The target is a U3 small nucleolar RNA-associated protein 6 N-terminal domain-containing protein from Pentapetalae.

Target sequence: MADVVQFKLERMLNELDDLERRGLFSRREIAEIVKKRRKFEYRLKRPSPLKEDFLAYIDYEKQLDALRRLRKKSVLKKVRREKVEKVRLRLRRRVEDSRHLPACHEPV

Starting minibinder sequence: SEEDELEAAALVEDIAASRRRLRIVRGWLAELESKGNDRLREAMRQLRQIIAFFERRIRRHRRELARVRARL

Predicted structure:
């Protein structure tokens, strides 16, 4: 029981940190997400939660999910564009150096 | 693995929490439906929205739990 609670907290923090590393949310935004999620969960755990507590919770989570999806599409679009440009640059280099075998350029 | 076992237990608890919340909200909806008052239509719609949200969450968690259990 206690191990599961700790695991769930660490899982949530790791997922949010991953979103920060991917550029989807800032550190400040992550802190606000953690704070608000804990507040909603506390309210819903009470013996007599209110309908308004449920509505506020699901509205927040729906808005957060929509924002995450929108930002994910924007990031994936940028990554795809960068990959295409990288291929174009390699092709241009090969045409310019057609007299020589291409050098192997692997990052360390 | 121990990490997979903890993940499965966390998912089981998440599903149980969602089911408890569904019991509460479904109870409220049943009360409103028994009254048959048209002025309660918006309130009942809101309760159905909440039910749909937790039902979707349970479906997602059950799929993830199945994936975790396949790795054990």
């Amino acid at each position: 029981m206690a191990d599961v609670v700790q695991f769930k907290l660490e899982r949530m923090l790791n997922e949010l940190d991953d979103l920060e590393r991917r550029g989807l949310f800032s550190r400040r935004e992550i802190a606000e997400i953690v704070k608000k999620r804990r507040k909603f969960e506390y309210r819903l755990k009470r013996p007599s939660p209110l309908k308004e507590d449920f509505l506020a919770y699901i509205d927040y989570e729906k808005q957060l999910d929509a924002l995450r999806r929108l930002r994910k599409k924007s990031v994936l679009k940028k990554v795809r564009r960068e990959k295409v440009e990288k291929v174009r640059l390699r092709l241009r280099r090969r045409v310019e150096d057609s007299r020589h075998l291409p050098a192997c350029h692997e990052p360390v | 693995s121990e990490e997979d076992e903890l993940e499965a237990a966390a998912l089981v608890e998440d599903i149980a929490a969602s089911r408890r919340r569904l019991r509460i909200v479904r109870g409220w909806l049943a009360e409103l439906e028994s009254k048959g008052n048209d002025r309660l239509r918006e309130a009942m719609r809101q309760l159905r929205q909440i039910i749909a949200f937790f039902e979707r969450r349970i479906r997602r968690h059950r799929r993830e739990l199945a994936r975790v259990r396949a790795r054990l």

All structures and binding effects described here are computed predictions, not measurements.

## Mutant 1

The binder receives Ala10Leu+Ile50Leu. Its Ala10 rests against target Phe7 and Lys8, and its Ile50 against target Phe54, Leu55 and Ile58. Is this mutant predicted to improve on the reference, here the starting design?

Result: No, it is a large step backward. No reliable binding arrangement emerges. Leucine may crowd the alanine site or fit the isoleucine site poorly, but the effects cannot be separated.

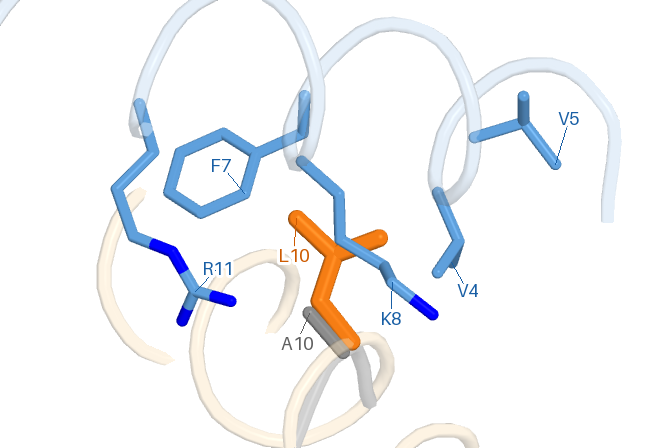
Ala10Leu is overlaid on the reference pose near target Phe7 and Lys8, with the old side chain gray, the new one orange and target residues blue. Throughout, dashed lines are the polar contacts of just the one model drawn; the text follows the consensus of the predictions, so the two can differ.

## Mutant 2

In Arg21Tyr+Phe53Tyr, the original arginine forms a salt bridge with target Glu41 and touches target Leu44 and Phe54. The phenylalanine meets target Tyr57, Ile58, Glu61 and Lys62. What verdict describes the predicted binding consequence?

Result: None. Binder Tyr21 keeps target Leu44 and Phe54, and binder Tyr53 keeps target Tyr57 and Ile58. New hydrogen bonds from binder Arg20 to the target backbone may offset the lost salt bridge. The reference stays.

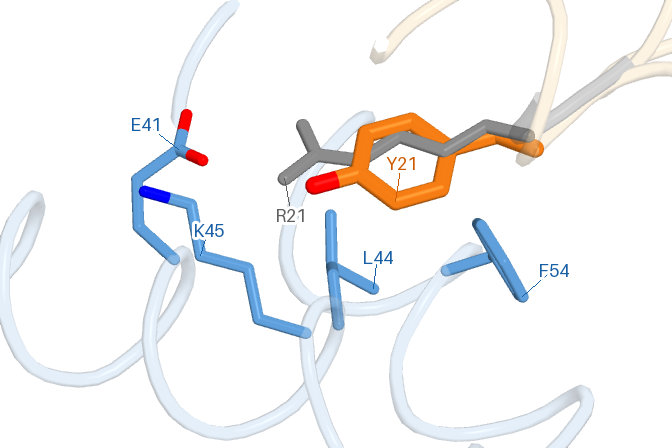
Arg21Tyr is shown beside target Glu41, Leu44 and Phe54.

## Mutant 3

Ala10Ser+Gln46Asp replaces the alanine beside target Phe7 and Lys8, and a glutamine that hydrogen-bonds to target Lys51 and touches target Leu55. Which is predicted to bind more tightly, mutant or reference?

Result: The reference. The serine keeps alanine's neighbors, while the aspartate touches target Leu55 and forms a salt bridge with target Lys51. These contacts do not explain the decline.

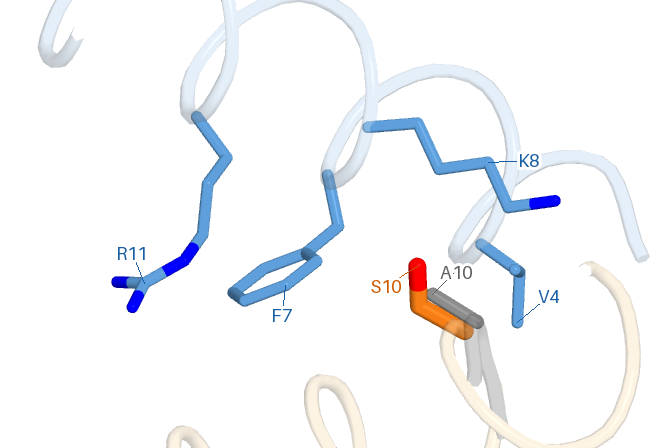
Ala10Ser is shown beside target Phe7 and Lys8.

## Mutant 4

Ala9Met+Phe53Met changes an alanine that grazes target Val4 and the ring lying against target Tyr57, Ile58, Glu61 and Lys62. Where does predicted binding land relative to the reference?

Result: Far below it. The binder cannot be placed with confidence. Flexible methionine may be a poor stand-in for a flat ring at position 53, though Ala9Met could also contribute.

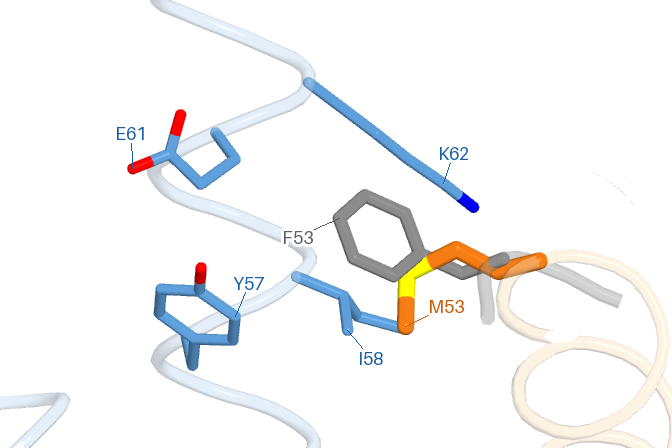
Phe53Met is overlaid on the reference pose near target Tyr57 and Ile58.

## Mutant 5

Glu13Gln+Trp28Phe alters a glutamate paired with target Lys8 and a tryptophan nestled against target Leu50, Lys51 and Phe54. Is it expected to improve, impair or maintain binding?

Result: It likely impairs binding severely, and no dependable complex is predicted. The smaller ring may cover too little of the target, and neutralizing the glutamate could add to the cost.

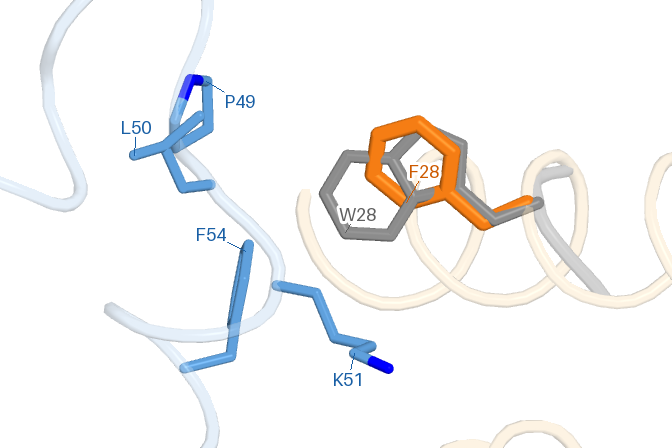
Trp28Phe is overlaid on the reference pose near target Leu50, Lys51 and Phe54.

## Mutant 6

Asp14Glu+Trp28Ile changes the same tryptophan and an aspartate that forms salt bridges with target Lys8 and Arg11. Is this a predicted improvement over the reference?

Result: No, it is a major setback, with the binder's position unresolved. Glutamate keeps the charge but may overreach its partners, while isoleucine lacks tryptophan's broad face. Either could be responsible.

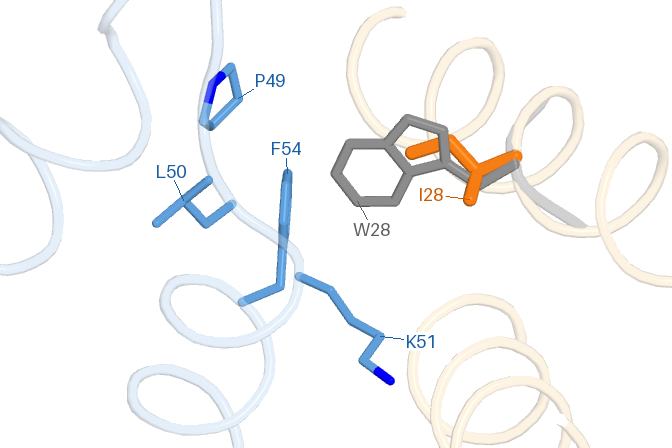
Trp28Ile is overlaid on the reference pose near target Leu50, Lys51 and Phe54.

## Mutant 7

Arg21Tyr+Phe53Leu replaces the arginine paired with target Glu41 and the ring against target Tyr57 and Ile58. What is the predicted effect on binding?

Result: Decline. It is steep, and no convincing complex emerges. This mutant differs from Mutant 2 only in having leucine instead of tyrosine at binder position 53, which suggests that an aromatic ring matters there.

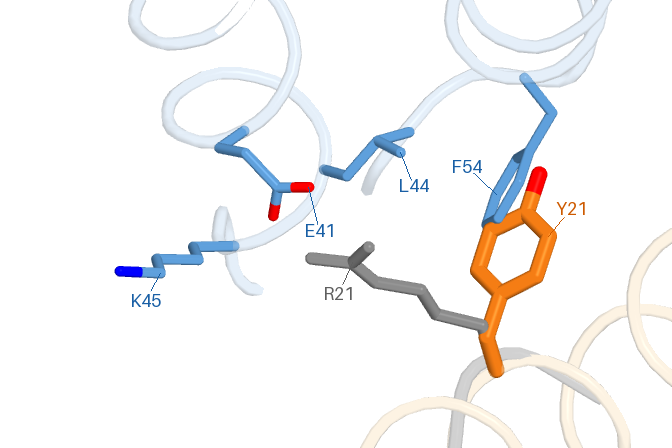
Arg21Tyr is overlaid on the reference pose near target Glu41, Leu44 and Phe54.

## Mutant 8

Ala10Glu+Phe53Trp enlarges both the alanine beside target Phe7 and Lys8 and the ring beside target Tyr57 and Ile58. Does the mutant or the reference have the tighter predicted binding?

Result: The reference, by far. The mutant's placement is uncertain. Glutamate may not fit despite the positive target residues nearby, and tryptophan, although aromatic, may be too bulky.

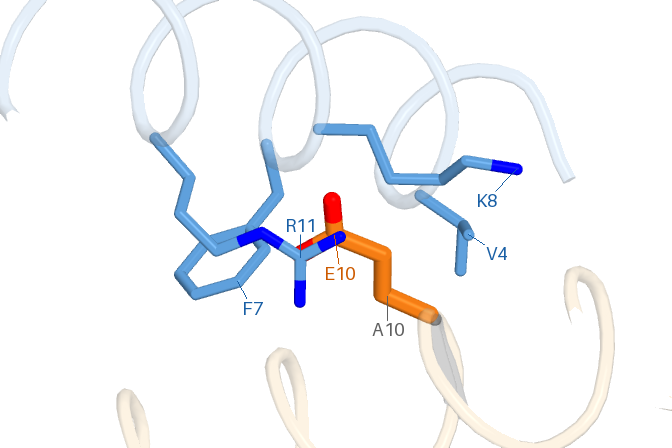
Ala10Glu is overlaid on the reference pose near target Phe7, Lys8 and Arg11.

## Mutant 9

Ala10Arg+Ile50Leu changes the alanine facing target Phe7 and Lys8 and the isoleucine among target Phe54, Leu55 and Ile58. Where does modelled binding stand against the reference?

Result: Far below it, with no trustworthy pose. Arginine plausibly brings unwelcome bulk and positive charge near target Lys8. However, Mutant 1 shares Ile50Leu, which could account for both losses.

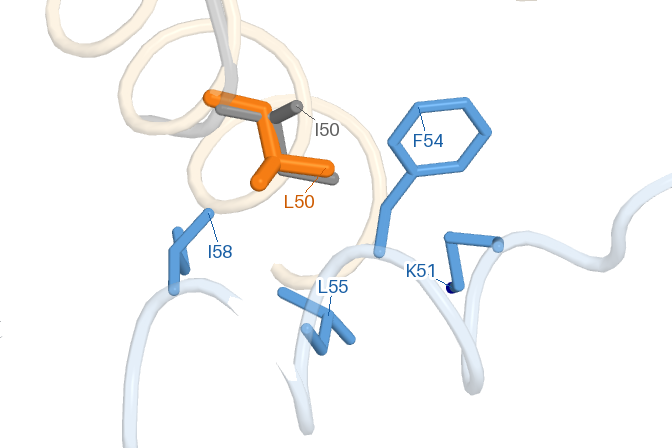
Ile50Leu is overlaid on the reference pose near target Phe54, Leu55 and Ile58.

## Mutant 10

Glu3Arg+Gln49Glu replaces a glutamate that brushes target Phe7 and a glutamine in faint contact with target Ile58 and Lys62. Is binding expected to improve, suffer or hold?

Result: It likely improves, and this mutant becomes the reference. Binder Arg3 lies against target Phe7 and forms a salt bridge with target Glu10. Binder Glu49 touches target Ile58 and pairs with target Lys62, though it sits near the like-charged target Asp59. Either new charge pair may underlie the gain.

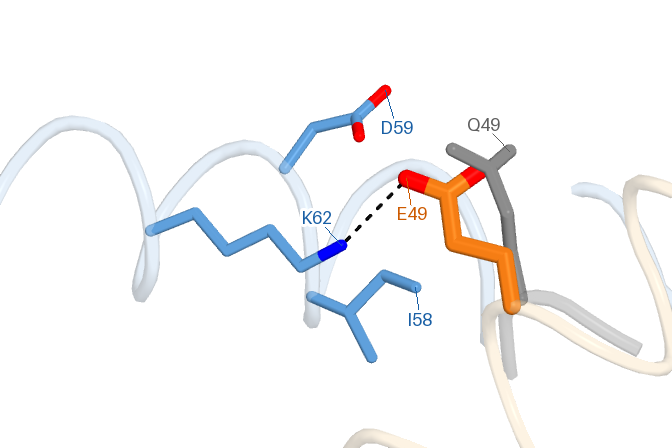
Gln49Glu is shown beside target Ile58, Asp59 and Lys62.

## Mutant 11

Glu13Ser+Gln46Arg changes the glutamate paired with target Lys8 and the glutamine contacting target Lys51 and Leu55. Is it predicted to improve on the new reference?

Result: Yes, and both substitutions join the reference. Binder Ser13 hydrogen-bonds to target Lys8, while binder Arg46 keeps target Leu55 and forms a salt bridge with target Asp59. Binder Arg20 also gains hydrogen bonds to the backbone of target Leu44 and Arg46, and binder Ile24 reaches target Pro49. Pairing with target Asp59 may help, consistent with the decline when binder position 46 is aspartate, but neither substitution is tested alone.

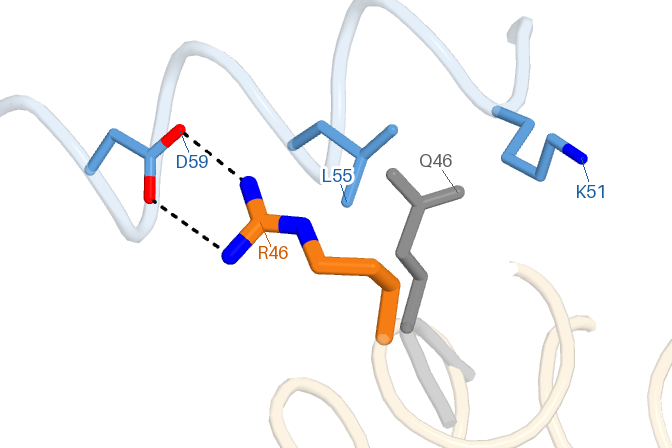
Gln46Arg is shown beside target Lys51, Leu55 and Asp59.

## Mutant 12

Leu11Tyr+Ile50Arg replaces a leucine that skims target Arg11 and the isoleucine against target Phe54, Leu55 and Ile58. Which word sums up the predicted binding consequence?

Result: Decline, and a large one. Binder Tyr11 remains marginal. Binder Arg50 pairs with target Asp59 but loses target Phe54, the binder shifts, and its Arg20 loses the backbone hydrogen bonds. A salt bridge seems unable to repay disrupted hydrophobic packing here.

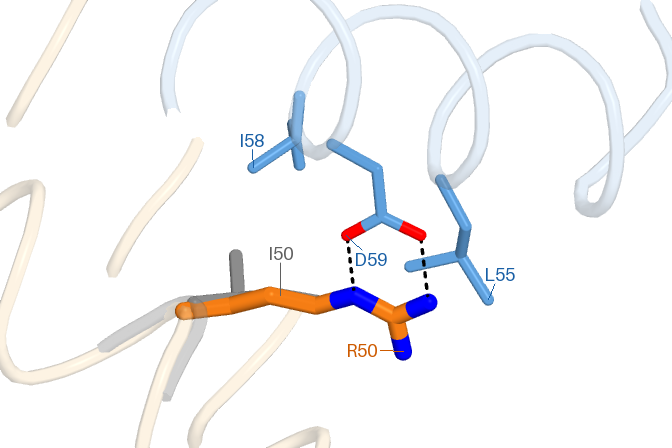
Ile50Arg is shown near target Leu55, Ile58 and Asp59, with the old binder overlaid on the new pose.

## Mutant 13

Asp14Leu+Phe54Ala replaces the aspartate bridging target Lys8 and Arg11 and the binder ring that meets target Phe54 and Tyr57. Which is expected to bind more tightly, mutant or reference?

Result: The reference, by a wide margin. The mutant has no well-defined pose. Leucine cannot form salt bridges and alanine cannot fill a ring's space, so either loss may be decisive.

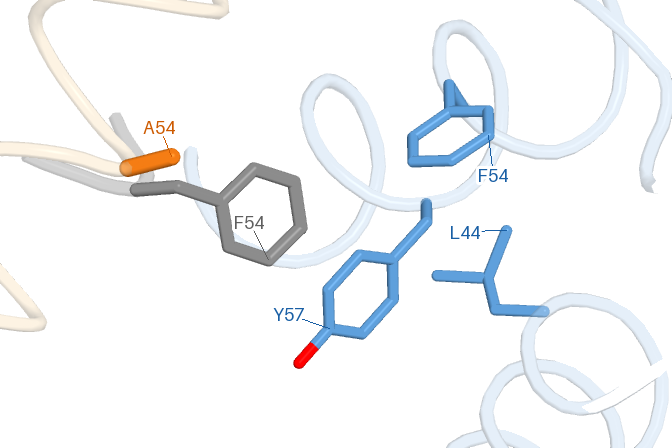
Binder Phe54Ala is overlaid on the reference pose near target Leu44, Phe54 and Tyr57.

## Mutant 14

Leu6His+Ala10Gln changes a leucine touching target Asp3, Val4 and Phe7 and the alanine against target Phe7 and Lys8. Where does it land in predicted binding relative to the reference?

Result: Far below it. The histidine retains only target Phe7, the glutamine makes glancing contacts, and binder Ser13 loses its hydrogen bond to target Lys8. A longer side chain at position 10 may hold the helices apart, although histidine could share the blame.

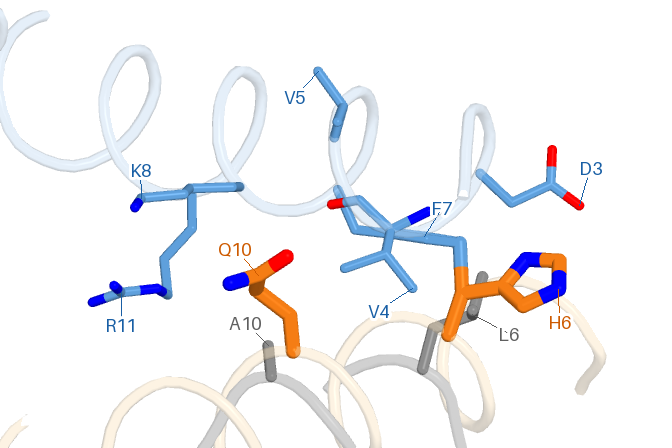
Leu6His+Ala10Gln is shown beside target Asp3, Val4, Phe7 and Lys8.

## Mutant 15

Leu47Val+Arg57Tyr replaces a leucine against target Lys51 and an arginine that lies along target Tyr57 and hydrogen-bonds to it. Is it predicted to improve, impair or maintain binding?

Result: It likely impairs binding. The valine scarcely reaches target Lys51, the new tyrosine finds no consistent partner, and binder Arg20 loses its backbone hydrogen bonds. Reduced contact at both sites probably contributes.

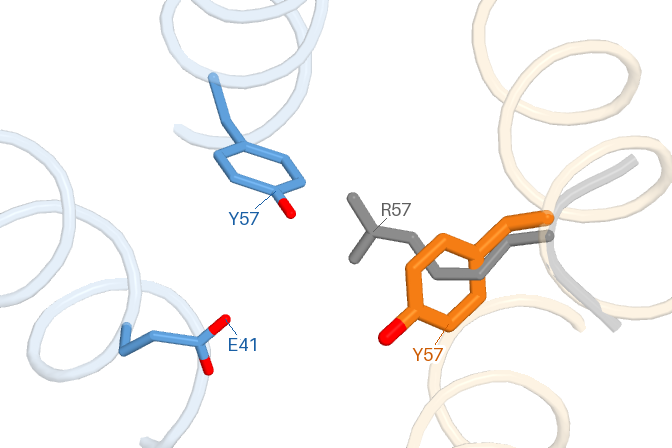
Binder Arg57Tyr is shown beside target Glu41 and Tyr57.

## Mutant 16

Arg3Glu+Arg21Tyr changes one arginine resting on target Phe7 and another contacting target Glu41, Leu44 and Phe54. Does predicted binding improve over the reference?

Result: No, it falls sharply. Binder Glu3 only grazes target Phe7, and binder Tyr21 keeps the hydrophobic contacts without the salt bridge. Since Mutant 2 tolerates Arg21Tyr, the reversal at position 3 is suspect, but the backgrounds differ and both substitutions may matter.

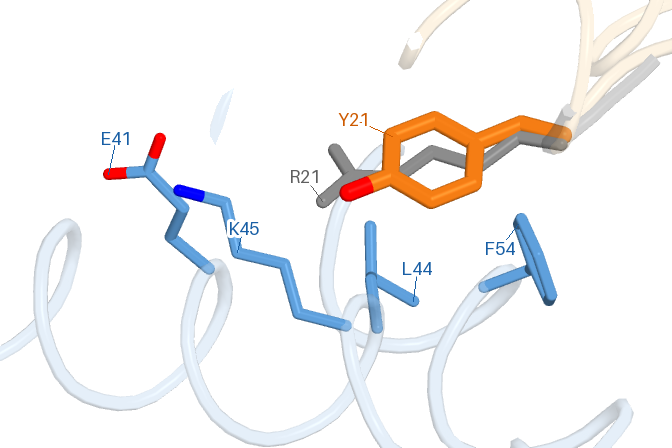
Arg21Tyr is shown beside target Glu41, Leu44 and Phe54.

## Mutant 17

Ala10Glu+Glu49Lys changes the alanine against target Phe7 and Lys8 and the glutamate paired with target Lys62. What is the expected binding consequence?

Result: Decline. The drop is large, and the binding arrangement is unresolved. The new lysine may repel target Lys62, while glutamate may crowd the alanine site.

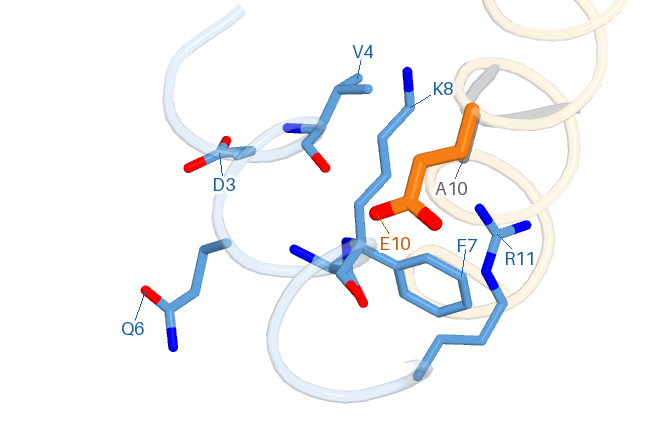
Ala10Glu is overlaid on the reference pose near target Phe7, Lys8 and Arg11.

## Mutant 18

Leu6Lys+Glu7Ala replaces the leucine touching target Asp3, Val4 and Phe7 and a glutamate that also meets target Phe7. Which has the tighter predicted binding, mutant or reference?

Result: Neither; they look equivalent, so the reference stays. Binder Lys6 only brushes target Phe7, while binder Ala7 maintains contact with that ring. The leucine's packing may be dispensable, or offset by a new salt bridge between binder Arg57 and target Glu41.

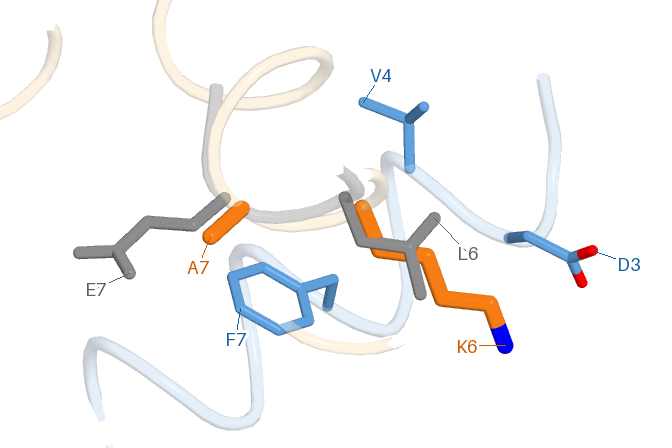
Leu6Lys+Glu7Ala is shown beside target Asp3, Val4 and Phe7.

## What the predictions favor

The best predicted binder is Mutant 11, carrying Glu3Arg+Glu13Ser+Gln46Arg+Gln49Glu relative to the start.

Final sequence: SERDELEAAALVSDIAASRRRLRIVRGWLAELESKGNDRLREAMRRLREIIAFFERRIRRHRRELARVRARL

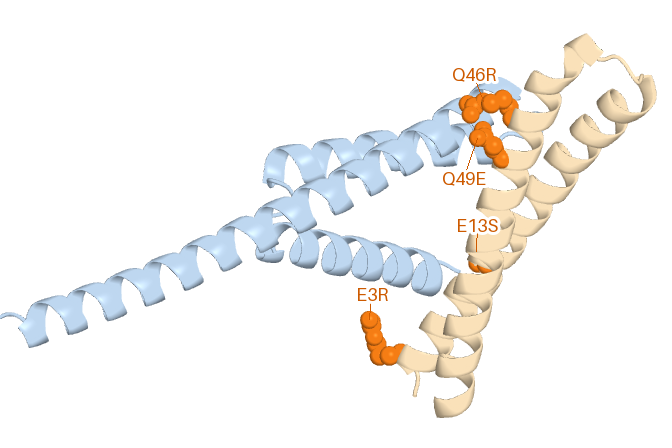
The whole final complex shows the target in pale blue and the binder in pale orange, with side chains that differ from the start as orange spheres.

Because substitutions come in pairs, most preferences at single positions are inferences. The predictions favor covering the target's hydrophobic patch around Phe54, Leu55, Tyr57 and Ile58 with binder Trp28, Ile50, Phe53 and Phe54, supported by binder Ile24, Val25 and Leu47. The clearest preference is for phenylalanine or tyrosine at binder position 53. Opposite target Phe7 and Lys8, they favor a small alanine at binder position 10, since every mutant replacing it fares worse.

Around these contacts, they favor complementary polar groups. Binder Asp14 pairs with target Lys8 and Arg11, binder Arg46 with target Asp59, and binder Glu49 with target Lys62. Binder Ser13 hydrogen-bonds to target Lys8, and the binder's arginines at 3, 20, 21 and 57 engage the target's Phe7, backbone, Glu41 and Tyr57, respectively. Binder positions 6 and 7 tolerate some change, as does 21 in one setting.

The predictions argue against enlarging binder Ala10, shrinking the aromatic side chains, replacing binder Ile50 or reversing the charges at binder positions 3 and 49. Both predicted gains come from changing polar residues while leaving the hydrophobic center intact.